Designing a minibinder against a PqqD family chaperone

Our target is a PqqD family peptide modification chaperone from Vagococcus.

Here is its sequence: MEETNDFLNVVYQITPDLEHFVNEEGLVVIAKPQNHWIQRFFRKIYIKIPEAVYMTLDDYGSFIMKQVDGKKTVSQIGEALAAEYEEAGVHLYERLELYMTHLEVNEKWIQPIGRMK

We start from this 84-residue minibinder: MTWEELEREVERLKERYVREHGVWLDHRVLSNGYVYLLDVLLADEDGNLAPHMHFMEYSLEEVLEKLKETAEEFIREVEEARRQ

Predicted complex (target, then binder):
């Protein structure tokens, strides 16, 4: 087992009860009935909040979410990204860290369940 | 480009989009100095949302370009729908 820094060893799972599916284009779609940013946005502009709010991820986000399985470490997800996107390059893990941290902290779509050594 | 320049330009666009098209925009930009995550909300007067996506860019200039591209695409769709 390879020892790495703290982030690369984290294992994530998709937040329990998060409603999501893959659309016909192969993209992950998130149902977010309690998105505070969207709620504040509509409240600020005085427009009726839609009954359903969906967020469709792009290819990158969809790939990441599909890799989150409660088993793979961040390092393993990064390896999968490098294999899928040949231009991943120097900033692969910087991009991954920013994105996964955003998914965990701001969106709350994923959560850590442990660290591997 | 600086963060201040980006925010000033985006605020100018937000005001223009509302005034000229009845389209509201909000945004979030996060960065670690190497990569920028752009998140955009766009809605029309009827509360229809543009498709909501994360964009990963490598400069503030690219962030601004992507924000404008996304907003203008939505505006075209809104304007076309109004012609029916």
């Amino acid at each position: 087992m390879e020892e790495t820094n703290d982030f690369l060893n984290v294992v994530y799972q998709i937040t329990p009860d998060l409603e999501h599916f893959v659309n016909e284009e192969g993209l992950v779609v998130i149902a977010k009935p309690q998105n505070h940013w969207i709620q504040r946005f509509f409240r600020k502009i005085y427009i009726k909040i839609p009954e359903a709010v969906y967020m469709t991820l792009d290819d990158y986000g969809s790939f990441i979410m599909k890799q989150v399985d409660g088993k793979k470490t961040v390092s393993q997800i990064g390896e999968a990204l490098a294999a899928e996107y040949e231009e991943a390059g120097v900033h692969l893990y910087e991009r991954l860290e920013l994105y996964m941290t955003h998914l965990e902290v701001n969106e709350k779509w994923i959560q850590p369940i442990g660290r591997m050594k | 480009m600086t963060w201040e320049e980006l925010e000033r330009e985006v605020e100018r666009l937000k005001e223009r989009y509302v005034r000229e098209h009845g389209v509201w925009l909000d945004h979030r930009v996060l960065s670690n100095g190497y990569v920028y995550l752009l998140d955009v909300l766009l809605a029309d007067e009827d509360g229809n949302l543009a498709p909501h996506m994360h964009f990963m860019e490598y400069s503030l200039e690219e962030v601004l370009e992507k924000l404008k591209e996304t907003a203008e695409e939505f505006i075209r769709e809104v304007e076309e729908a109004r012609r029916q």

The site on the target has three parts: a hydrophobic helix carrying W37, I38, F41 and F42, a strand around M55 and T56, and a helical face running from E94 to E107. The binder meets them with three strands and their loops.

Each round edits the incumbent, the best binder design so far. Structures and outcomes alike are computed, with each verdict coming from a score of the predicted interface instead of an experiment.

Round 1. We begin with L25->E + L37->A + V40->G + H52->A, which is far inferior by the score. In the incumbent, L37 rests against target Y99 and H102, and H52 against target W37 and M55; the other two positions hardly reach the target. The variant cannot be placed reliably. Lost packing is a plausible cause, but no one edit can be blamed.

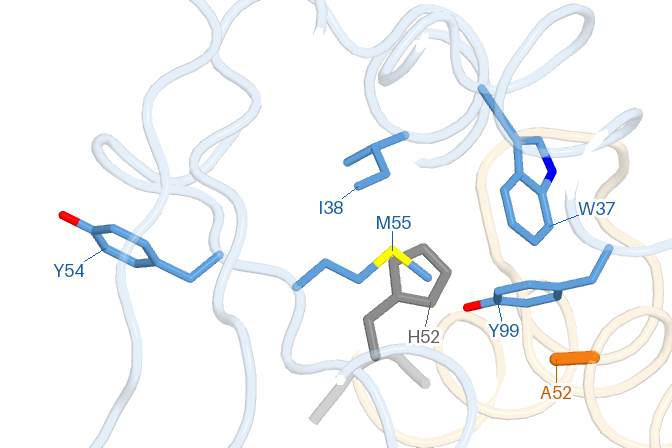
H52->A is overlaid on the incumbent's pose near target W37 and M55, with the old side chain gray, the new one orange and target residues blue. Dashes in these pictures mark polar contacts in a single prediction; a bond that most other predictions lack is treated as absent in the text.

Round 2. D26->Y + H54->M leaves predicted binding about unchanged. Binder position 26 trades a hydrogen bond to target W37 for wider packing across I38, F41 and F42. Binder position 54 gives up hydrogen bonds to target Y99, H102 and E107, but still packs in that pocket and pairs its backbone with target T56 and D58. Gains and losses may cancel, and the incumbent stays.

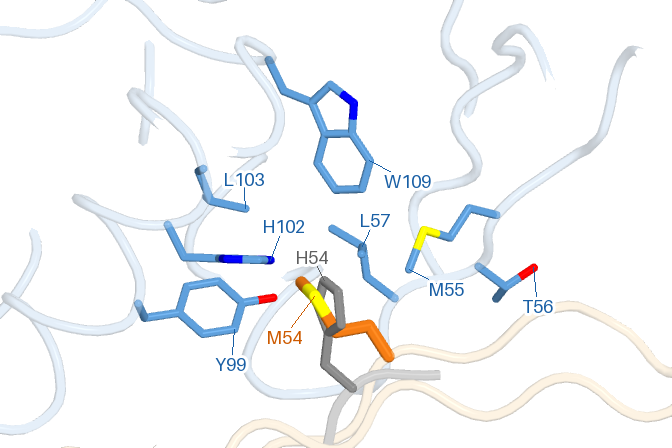
H54->M is shown among target M55, L57, Y99 and H102.

Round 3. With R28->V + V35->H + L37->S + H54->K, we get a poorer predicted binder. The edits remove a salt bridge to target E107 and put polar or charged groups where the binder packed against target L98, Y99 and H102. Burying such groups is probably costly, though there is no dependable pose to check.

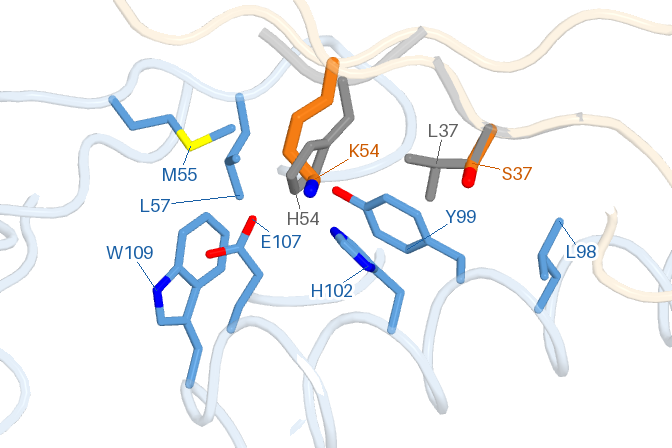
H54->K + L37->S is laid onto the incumbent's pose beside target L98, Y99 and H102.

Round 4. W24->F + H27->R + Y34->L + L41->R is predicted to destabilize the complex. Binder L41 touched target W37, I38 and F41, whereas arginine keeps only W37. The smaller ring at binder position 24 loses target F41 and I47 while gaining F42, and binder D26 loses its hydrogen bond. The hydrophobic helix appears less well covered.

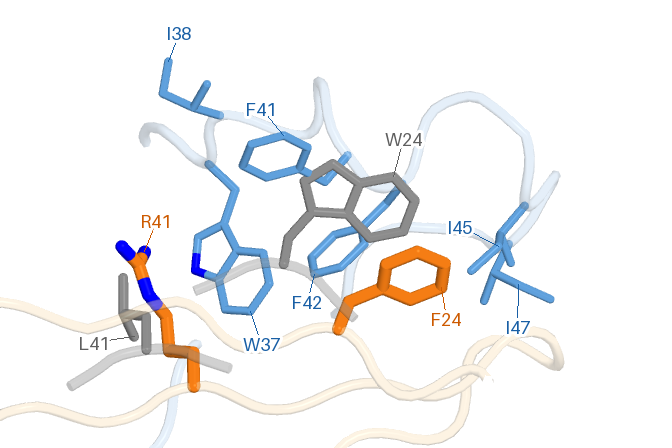
L41->R + W24->F appears with target W37, I38, F41 and F42.

Round 5. Next comes R28->E + S31->G + H52->F + H54->F, predicted to diminish binding sharply. Glutamate cannot keep binder R28's salt bridge to target E107, and phenylalanine cannot make binder H54's side-chain hydrogen bonds. With the variant's placement uncertain, we cannot tell whether these losses or the other edits matter most.

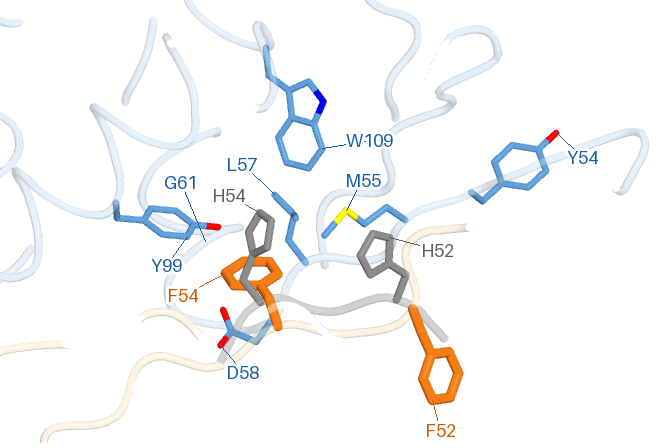
H54->F + H52->F is superimposed on the incumbent's pose near target M55, Y99 and W109.

Round 6. R28->Y + D39->E + E45->L + H54->Y is inferior by the score. The binder again gives up the arginine and histidine that engaged target E107, and it lengthens an acid already near that negative charge. Repulsion is possible, but the modelled arrangement is too doubtful to confirm it.

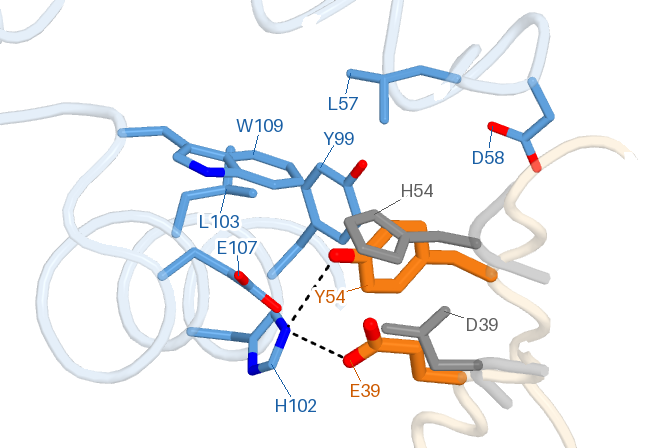
H54->Y + D39->E is drawn with target Y99, H102 and E107.

Round 7. The single edit M53->A is about level by the score. Methionine lay against target D58, while alanine only grazes target M55 and T56. In this pose the side chain seems to contribute little. We keep the starting design.

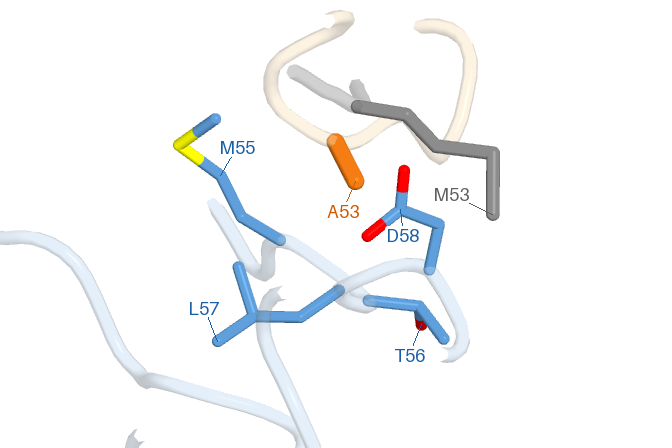
M53->A is shown beside target M55, T56 and D58.

Round 8. W24->I + L37->T + L41->R + H52->K gives a much poorer predicted binder. All four original residues packed against the target, together covering W37, F41, M55, Y99 and their neighbors. Shrinking two and charging two probably suits these largely nonpolar surfaces badly, and no trustworthy pose emerges.

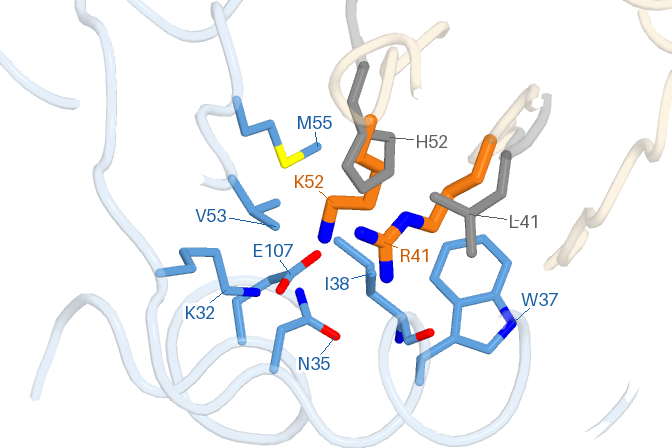
H52->K + L41->R is overlaid on the incumbent's pose near target W37, I38 and M55.

Round 9. For L30->N + Y34->R + V40->A + L41->I, predicted stability is about the same. Binder I41 preserves leucine's contacts with target W37, I38 and F41, as suits a similar hydrophobic side chain. Binder R34 gains a salt bridge to target E94, while binder N30 only brushes target H102. None of these edits is kept.

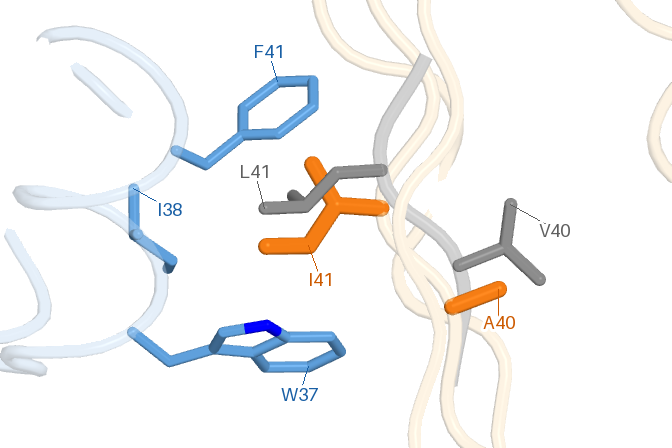
L41->I + V40->A appears with target W37, I38 and F41.

Round 10. L30->E alone makes a comparable predicted binder. Packing against target H102 becomes a hydrogen bond to it, so this position seems to accept either chemistry. The incumbent remains.

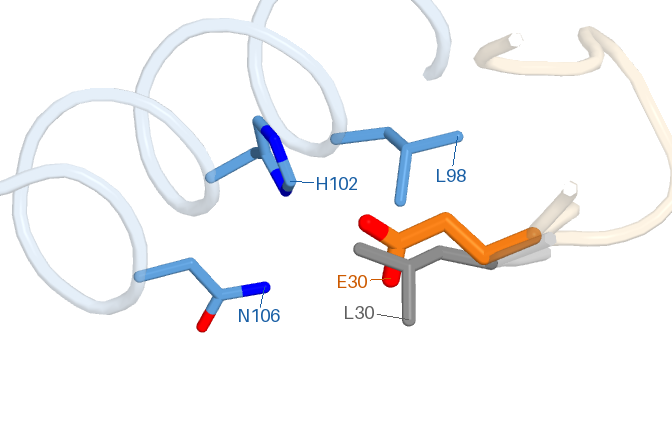
L30->E is shown near target L98, H102 and N106.

Round 11. D26->Q + H27->Y + R28->L + H54->F is predicted to diminish binding. It replaces the side chains that made polar contacts with target W37, Y99, H102 and E107. Changing them together may be too much, although we have no reliable new contacts to inspect.

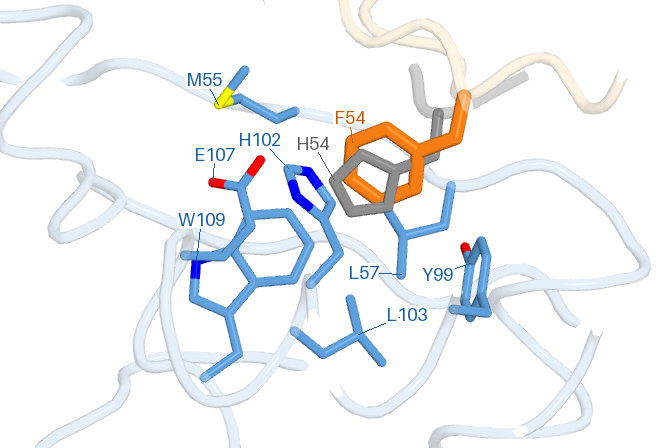
H54->F is drawn among target M55, Y99, H102 and E107.

Round 12. G47->Y + H54->F is superior by the score, and both edits enter the incumbent. Binder Y47 reaches target Y46, and the pose shifts. Binder F54 leaves the pocket that histidine occupied and only skims target D58. Binder M53 takes its place against target M55, Y99, H102 and W109, while the backbones of binder P51 and M53 hydrogen-bond to target T56. This strand pairing may explain the gain, but neither edit can claim it alone.

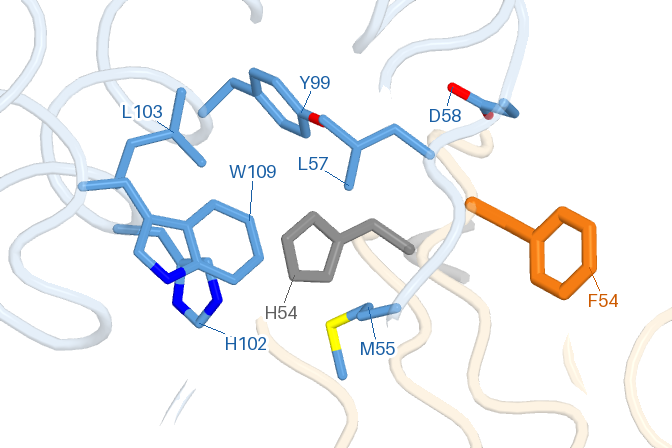
H54->F is shown with target M55, D58, Y99 and W109.

Round 13. On that new base, L37->I + P51->K is predicted to destabilize the complex. Binder I37 holds on to target Y99 and H102 and adds L98. Lysine loses proline's packing against target V53 and M55, and the backbone bonds to target T56 disappear. Those losses need not be the cause, and the two edits are not separated.

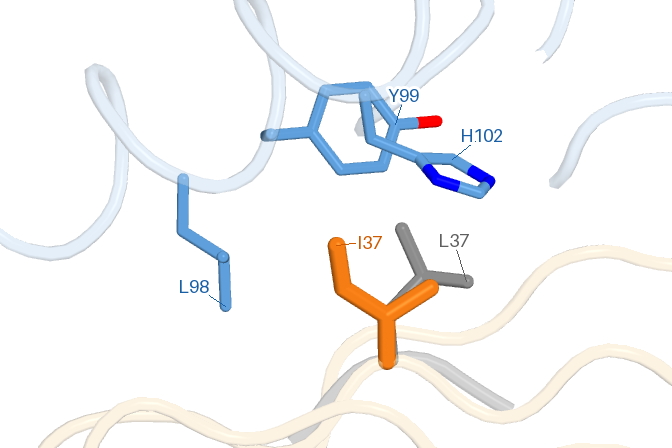
L37->I appears beside target L98, Y99 and H102.

Round 14. D26->N yields a far poorer predicted binder. Asparagine still lies against target W37 and F41, but the hydrogen bond to W37 goes, the pose shifts, and pairing with target T56 passes to binder H52. Aspartate's carboxylate, a good acceptor for a tryptophan NH, may help hold this pose, although round 2 managed without it in the earlier one.

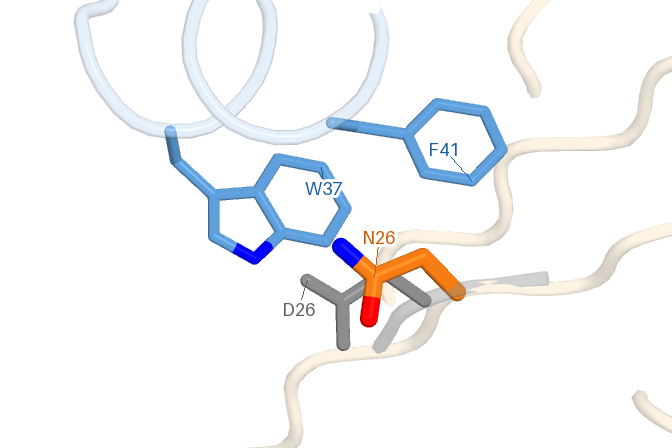
D26->N is drawn with target W37 and F41.

Round 15. H52->L is predicted to destabilize the complex greatly. The incumbent's histidine sits against target T56, and with leucine no convincing pose is found. Here the edit is isolated, which suggests that replacing H52 also hurt in rounds 1, 5 and 8. Its modest contact does not explain so large an effect.

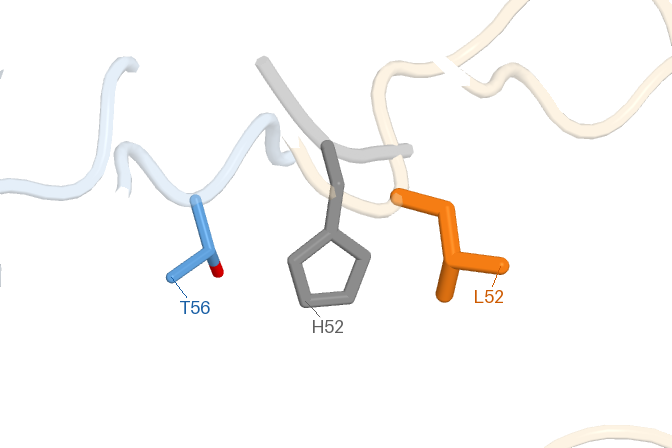
H52->L is laid onto the incumbent's pose beside target T56.

Round 16. By the score, L41->W + M53->H is far inferior. Binder L41 fitted against target W37, I38 and F41, and binder M53 filled the pocket by target M55 and Y99. Tryptophan may be too bulky, or histidine too polar; the variant's position is too uncertain to say.

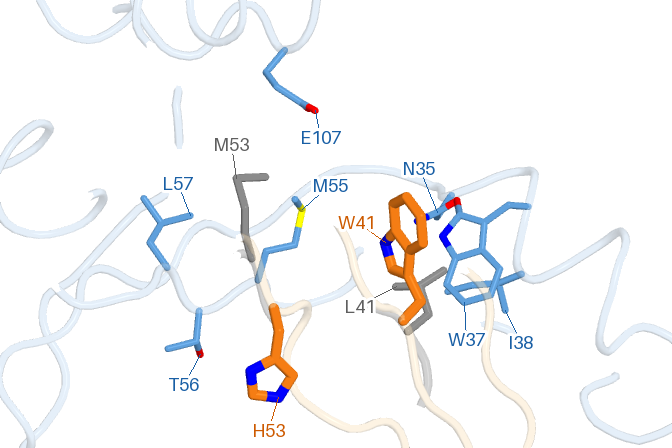
M53->H + L41->W is shown with target W37, I38, M55 and L57.

Round 17. D26->E + D46->E is a poorer predicted binder. Binder position 46 has no lasting contact either way. The longer acid at binder position 26 finds a salt bridge with target K44 but loses the hydrogen bond to target W37, and backbone bonds to target T56 are lost too. Alongside round 14, this suggests that reach matters as well as charge.

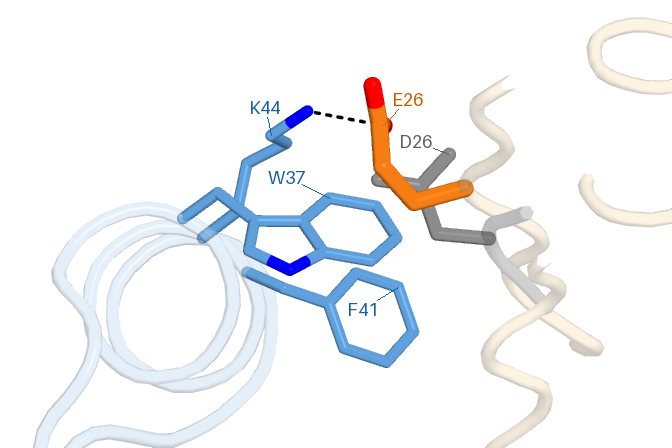
D26->E appears with target W37, F41 and K44.

Round 18. P51->S is predicted to boost binding, and we carry it forward. Serine gives up proline's contacts with target V53, M55 and T56. Elsewhere, binder L30 gains target L98, and binder Y34 gains packing with target E94 and a backbone hydrogen bond to R95. Much the same losses accompanied the opposite outcome in round 13, so the contacts do not readily explain this result.

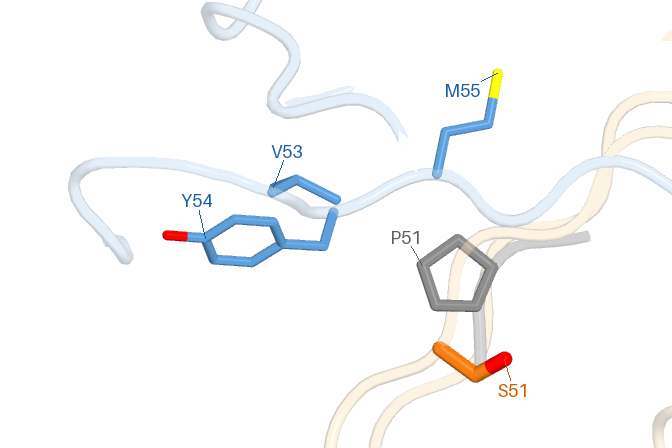
P51->S is drawn beside target V53, Y54 and M55.

Round 19. R28->E + L30->E + D39->Q + M56->P is predicted to stabilize the complex greatly, and becomes the incumbent. Binder Q39 removes a negative charge near target E107 and hydrogen-bonds to target K32. Binder P56 nestles against target R95, L98 and Y99, with a backbone hydrogen bond to R95. Binder E30 hydrogen-bonds to target H102, and binder E28 keeps arginine's packing with target W37, the old salt bridge being already gone. The pose shifts as well. Less repulsion and a snugger loop are plausible reasons, but the credit belongs to the set.

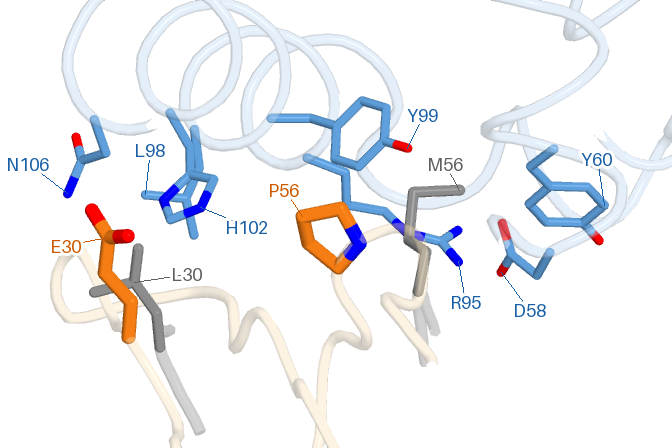
M56->P + L30->E is shown with target R95, L98, Y99 and H102.

The best design overall therefore carries R28->E + L30->E + D39->Q + G47->Y + P51->S + H54->F + M56->P. It is a far better predicted binder than the start, and its interface is modelled with confidence.

Here is its sequence: MTWEELEREVERLKERYVREHGVWLDHEVESNGYVYLLQVLLADEDYNLASHMFFPEYSLEEVLEKLKETAEEFIREVEEARRQ

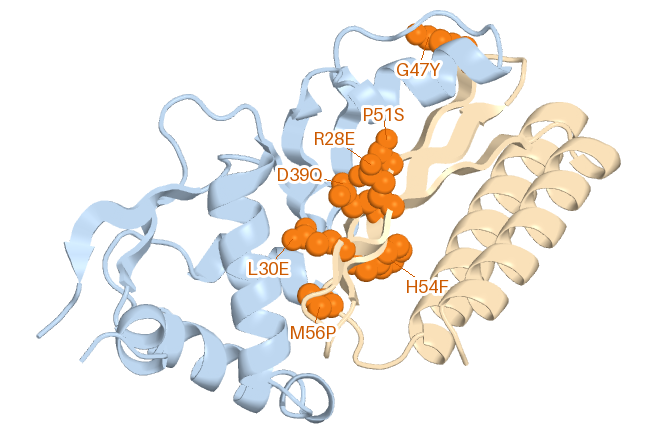
The whole final complex is shown with the target pale blue, the binder pale orange and the side chains that differ from the start as orange spheres.

So what does this target want? Along its hydrophobic helix, the predictions favor nonpolar cover from binder W24, A43 and L49, with leucine or isoleucine at 41. They also favor a short acid, binder D26, bonded to target W37. Nearby, binder Y47 lies against target I47 and K48.

At the target's strand, they favor backbone pairing of binder S51 and M53 with target T56, and a histidine kept at binder position 52. The flexible, nonpolar M53 side chain fills the pocket lined by target M55, L57, Y99, H102 and W109.

On the helical face, the favored design sets hydrophobic V35, L37, F55 and P56 around target R95, L98 and Y99. Polar partners ring the interface: binder E30 with target H102, binder Q39 with target K32, binder E57 with target R95, and binder Y58 with target E87.

The clearest predicted liabilities, each seen alone, are H52->L and D26->N. More tentatively, because they come from combined edits, the predictions disfavor arginine or tryptophan at binder position 41, small or polar residues at binder position 37, and an acid at binder position 39 facing target E107.